A tryptophan on a strand, with a phenylalanine on a neighbouring stretch of chain, gives this site on aspartate 1-decarboxylase from an Acidobacteriota bacterium its aromatic character. The binder was a 92-residue helical miniprotein, and each round of mutations was compared with the best version so far, the working design. All structures and effects here came from computer prediction, and real binding may differ.

Target: MRTLLHAVIENATVTHVGGSLALRVDAFVLRAAEILPFERVEVVNLTTGEHVQAWVEPAAEGSGEIRIHGGARMGDAIAILAFVHLHEGQTLEHRARFVKLDAENRVTSAT

Starting binder: GGLSLSPEELERAFELAERIHDAMEEIRDDPDDPEIEEKAEELLEAAEELEEFESREEVIEMKRFEVRFFEGNPRLAGFAAEQREEIAELEQ

At the start, the binder's first helix lay against target W55 and F38, while its third helix reached target P37 and P58.

The first design combined M24R and E61L and was expected to hurt binding. Binder M24 had grazed target L36 and P37, and binder E61 had rested on target A59 and A60, hydrogen bonding to the backbone of A60. Losing that bond or adding charge beside nonpolar residues may have mattered, but the model could not place the new binder reliably.

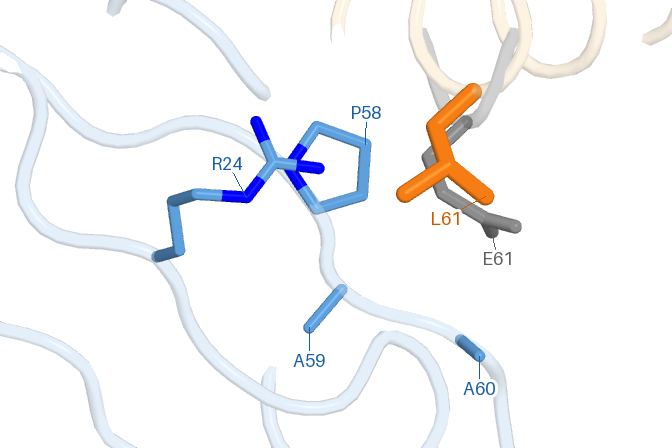
E61L near target R24, P58, A59 and A60, with the old side chain gray, the new one orange and target residues blue. In every panel, a dashed line is a polar contact in that particular model; only those that persist from model to model count as bonds in the text.

I20L with E58R was expected to make little difference. Leucine in the first helix covered target F38 as isoleucine had. In the third helix, R58 gave up a hydrogen bond to target S20 and swapped one like-charged neighbour, target E57, for target R24 and R67. A new salt bridge from binder E61 to target R24 may have compensated.

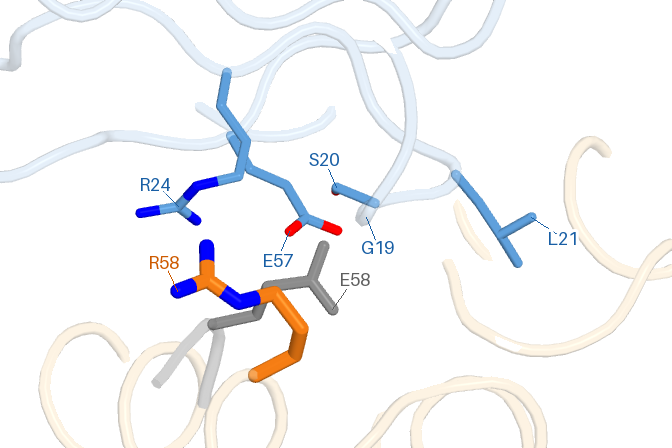
E58R with target G19, S20, L21, R24 and E57.

G2A left predicted binding unchanged. This loop position near the binder's N-terminus merely went from brushing target G19 to brushing target L21.

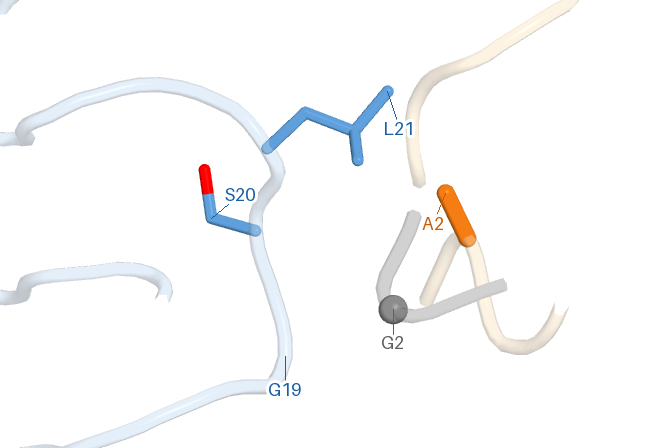
G2A beside target G19, S20 and L21.

Pairing G2A with R68A was also expected to be neutral. Binder R68, in the third helix, had formed a salt bridge with target E61 while sitting close to the positive target R31, so removing attraction and repulsion together perhaps evened out. Neither alanine kept a steady contact.

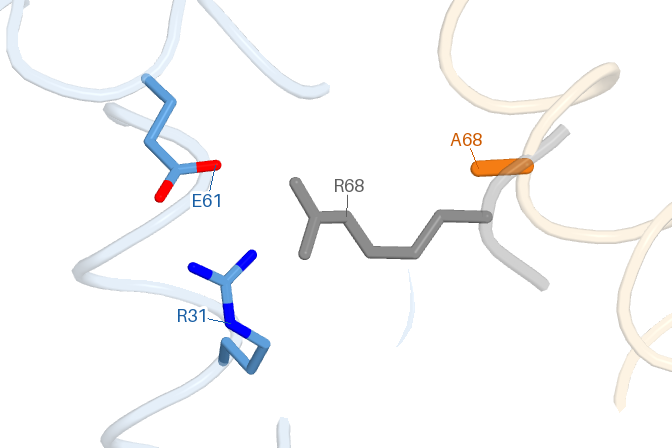
R68A with target R31 and E61.

For E25D, the model expected no real effect. The first-helix glutamate had only skimmed target L36, and the shorter aspartate made no lasting contact.

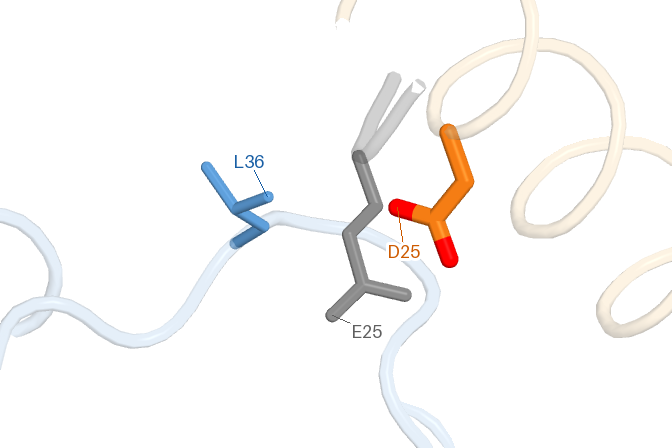
E25D near target L36.

E18D together with E25R was expected to help. Binder E18, in the first helix, had hardly reached target F38, whereas D18 formed a salt bridge with target R40. Binder R25 skimmed target L36 as before. The new charge pair was the likelier cause, though neither mutation was tested alone. Both entered the working design.

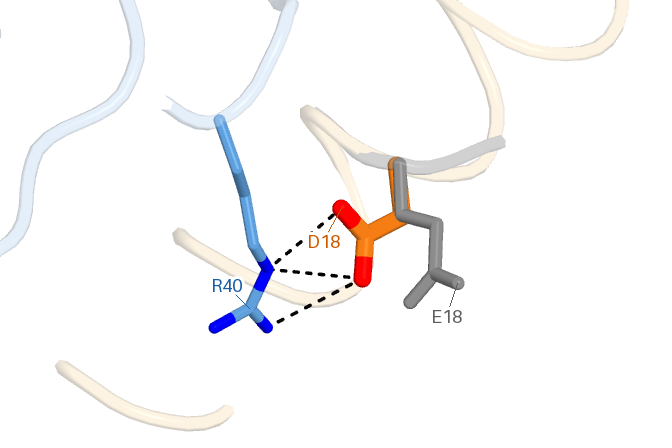
E18D and target R40.

E61V with F65V was expected to hurt badly. In the third helix, E61 had leaned on target A60 and F65 had covered target P37 and P58. Valine is short and favors helices poorly, so two of them may have weakened this side of the interface, but no reliable pose emerged to check that.

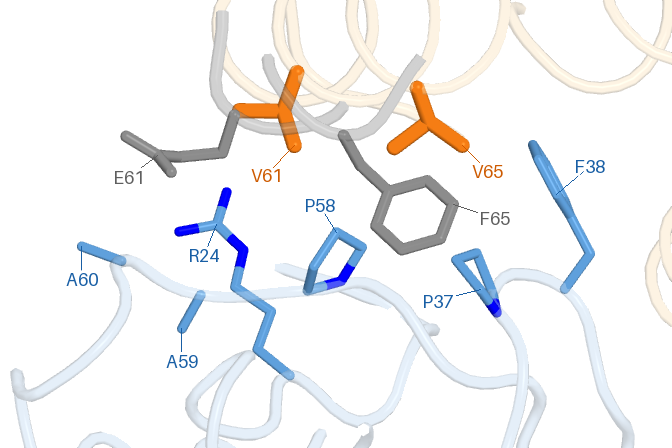
F65V and E61V with target R24, P37, F38, P58, A59 and A60.

On the updated working design, G2A was expected neither to help nor to hurt. Neither glycine nor alanine stayed in touch with the target.

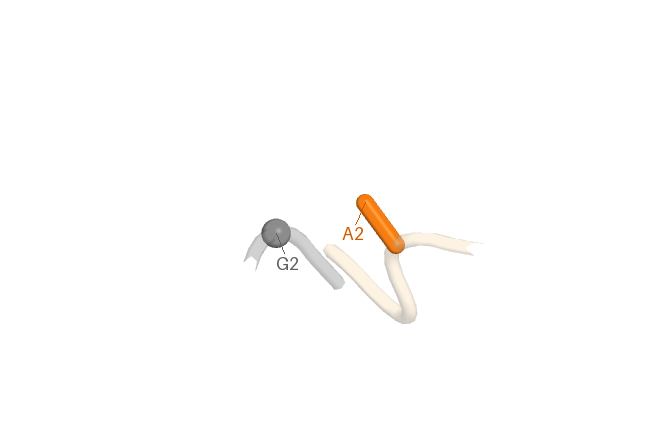
G2A, with no target residue close enough to draw.

The model expected F14I plus F65K to hurt. In the first helix, I14 kept the phenylalanine's contacts with target R40, A54 and W55 and added Q53. Binder K65 still met target P58 and gained a salt bridge with target E57, but it lost target P37 and brought a positive charge near target R24. Trading nonpolar cover for mixed electrostatics could explain the drop, although the branched isoleucine may have contributed.

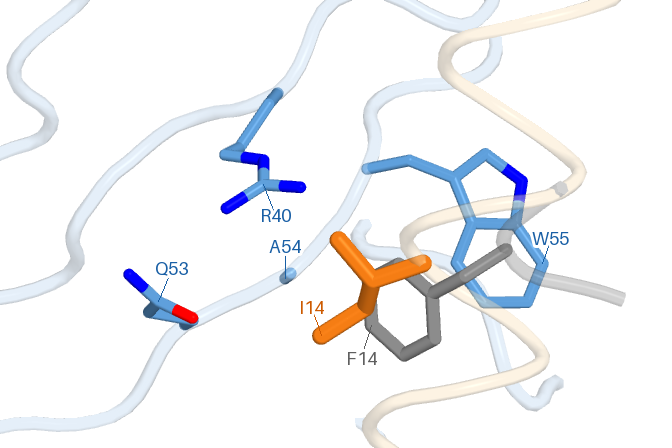
F14I with target R40, Q53, A54 and W55.

L10K and E61H together were expected to help a great deal. Binder L10, in the first helix, had lacked a steady partner, while the longer K10 lay against target L21. Binder H61 left target A60 to nestle against target R24 and E57, hydrogen bonding to E57 and to the backbone of target P58. Histidine offers both a flat ring and hydrogen-bonding nitrogens, which plausibly suited this charged patch. Binder E54 also took over from binder E58 in hydrogen bonding to target S20. The credit could not be divided, and both mutations were carried forward.

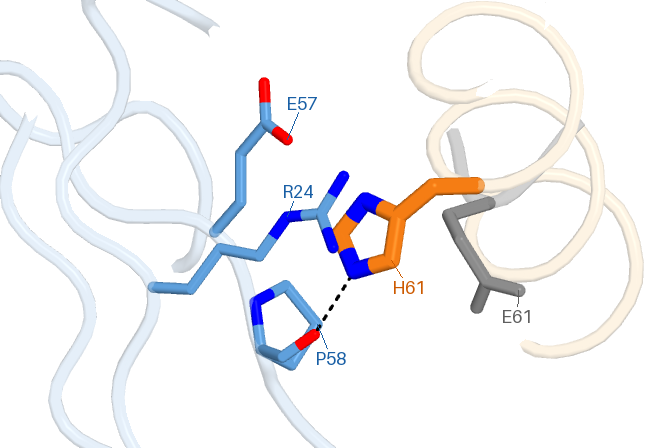
E61H with target R24, E57 and P58, the old binder laid onto the new pose.

With those in place, G2A was expected to change little. The alanine now rested on target S20 and L21, where glycine had made no steady contact, but touching the target from a probably flexible tail brought no evident gain.

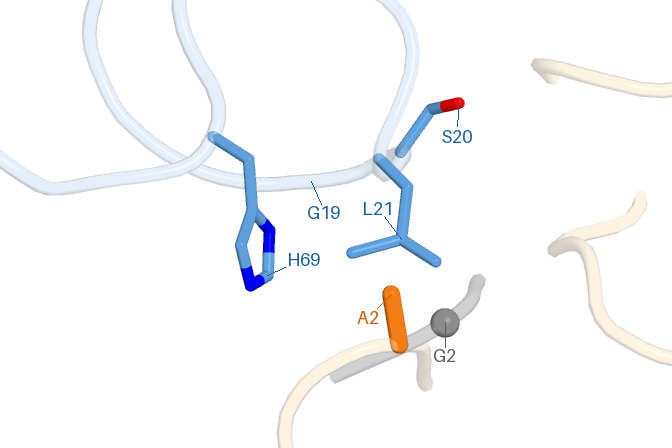
G2A with target G19, S20, L21 and H69.

Predicted binding held level with H21R. The first-helix histidine had lain across target L36, F38 and E39. Arginine kept the latter two, and despite its charge it formed no salt bridge with target E39.

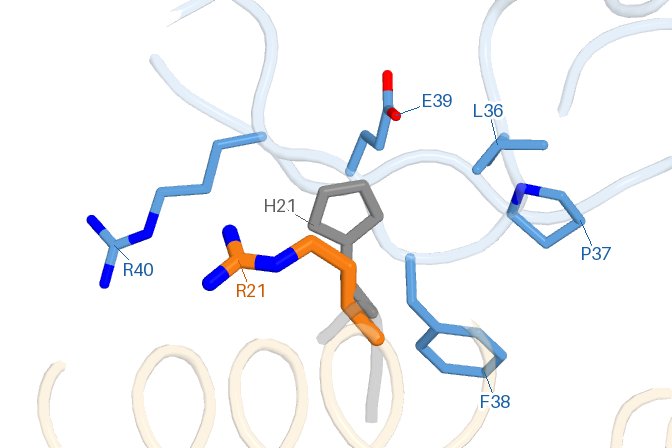
H21R with target L36, P37, F38, E39 and R40.

G1Y combined with H21V was expected to hurt. The terminal glycine had brushed target G19 and S20, whereas tyrosine settled on target H69, and V21 retained all of the histidine's partners. Those contacts did not explain the decline. Losses elsewhere might have: binder K10 left target L21, binder M24 left target F38, and binder E54 lost its bond to target S20.

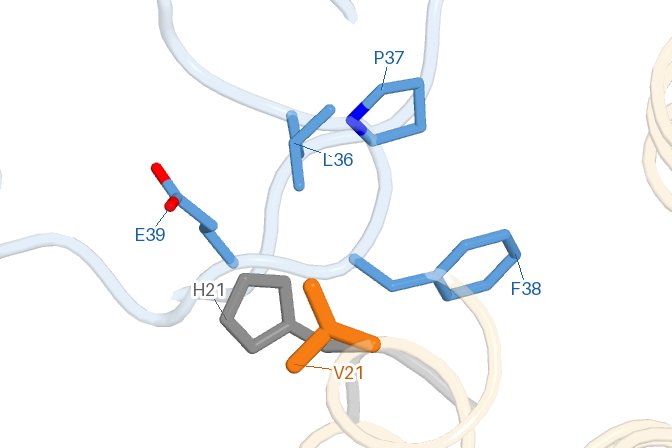
H21V with target L36, P37, F38 and E39.

No appreciable change was expected from L3Y with F14L. Binder Y3, in the terminal loop, only grazed target H69, much as leucine had. Binder L14 lost target W55 but kept R40, Q53 and A54. Meanwhile binder K10 exchanged target L21 for a hydrogen bond to the backbone of target Q53, and binder E11 paired with target R40, possibly making up for the missing ring.

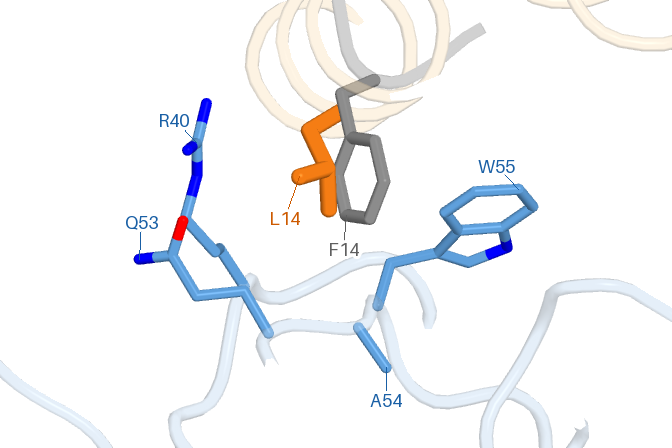
F14L with target R40, Q53, A54 and W55.

F14D with R25V was expected to hurt severely. Binder F14 had spanned target R40, Q53, A54 and W55, and binder R25 had rested on target L36. The variant had no dependable pose. Forcing a small charged group into the phenylalanine's snug position seemed the likelier problem, though the valine could have played a part.

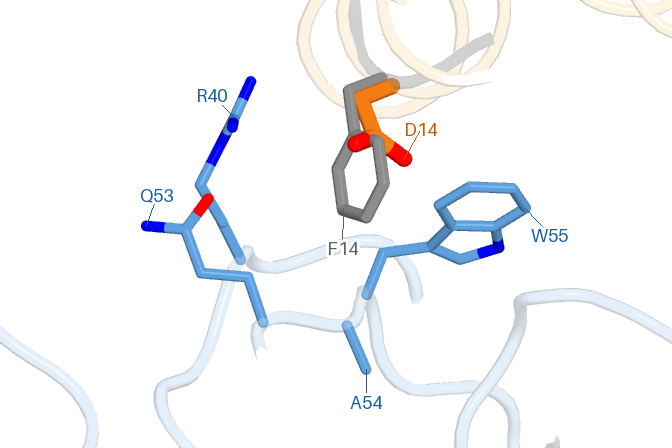
F14D with target R40, Q53, A54 and W55, the variant laid onto the earlier design's pose.

F65I on its own was expected to help. Isoleucine preserved the ring's contacts with target P37, F38 and P58 and added target E57, while binder M24 moved against target P37. Being nonpolar, more compact than phenylalanine and longer than valine, it may simply have fitted between the prolines better. It joined the working design.

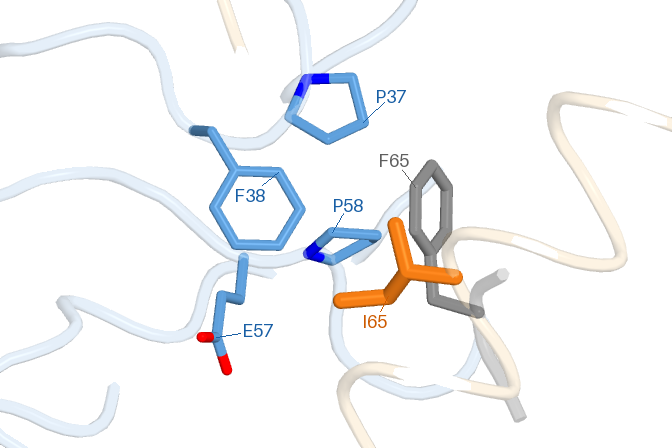
F65I with target P37, F38, E57 and P58.

That made the best design overall, carrying L10K, E18D, E25R, E61H and F65I. It had a confidently modelled interface and was predicted to bind far better than the start.

Final binder: GGLSLSPEEKERAFELADRIHDAMREIRDDPDDPEIEEKAEELLEAAEELEEFESREEVIHMKRIEVRFFEGNPRLAGFAAEQREEIAELEQ

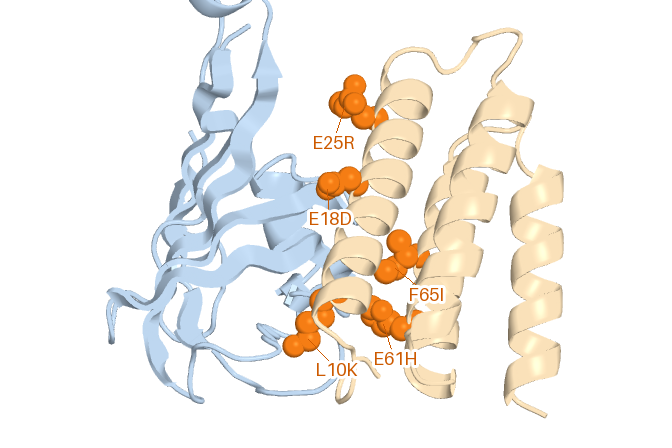
The final complex, with the target pale blue, the binder pale orange and side chains that differ from the start as orange spheres.

For this target, the predictions favored a nonpolar centre with well-placed polar partners around it. Binder A13, F14, A17 and L50 covered target W55, while binder I20, H21, M24, L50, M62 and I65 surrounded target F38. Position 14 appeared to need nonpolar bulk, with phenylalanine or leucine serving, and position 21 accepted histidine or arginine. At 65, isoleucine was preferred against target P37 and P58, the one gain traced to a single mutation.

Around that centre, the predictions favored aspartate at binder 18 facing target R40, histidine at 61 bonding to target E57 and the P58 backbone, and lysine at 10, each supported only as part of a pair. Mutations at binder positions 2 and 68 offered nothing. With the same caution about pairs, the choices to avoid were aspartate or isoleucine at 14, valine or lysine at 65, valine at 21, arginine at 24, and leucine or valine at 61, whose side chains cannot form hydrogen bonds.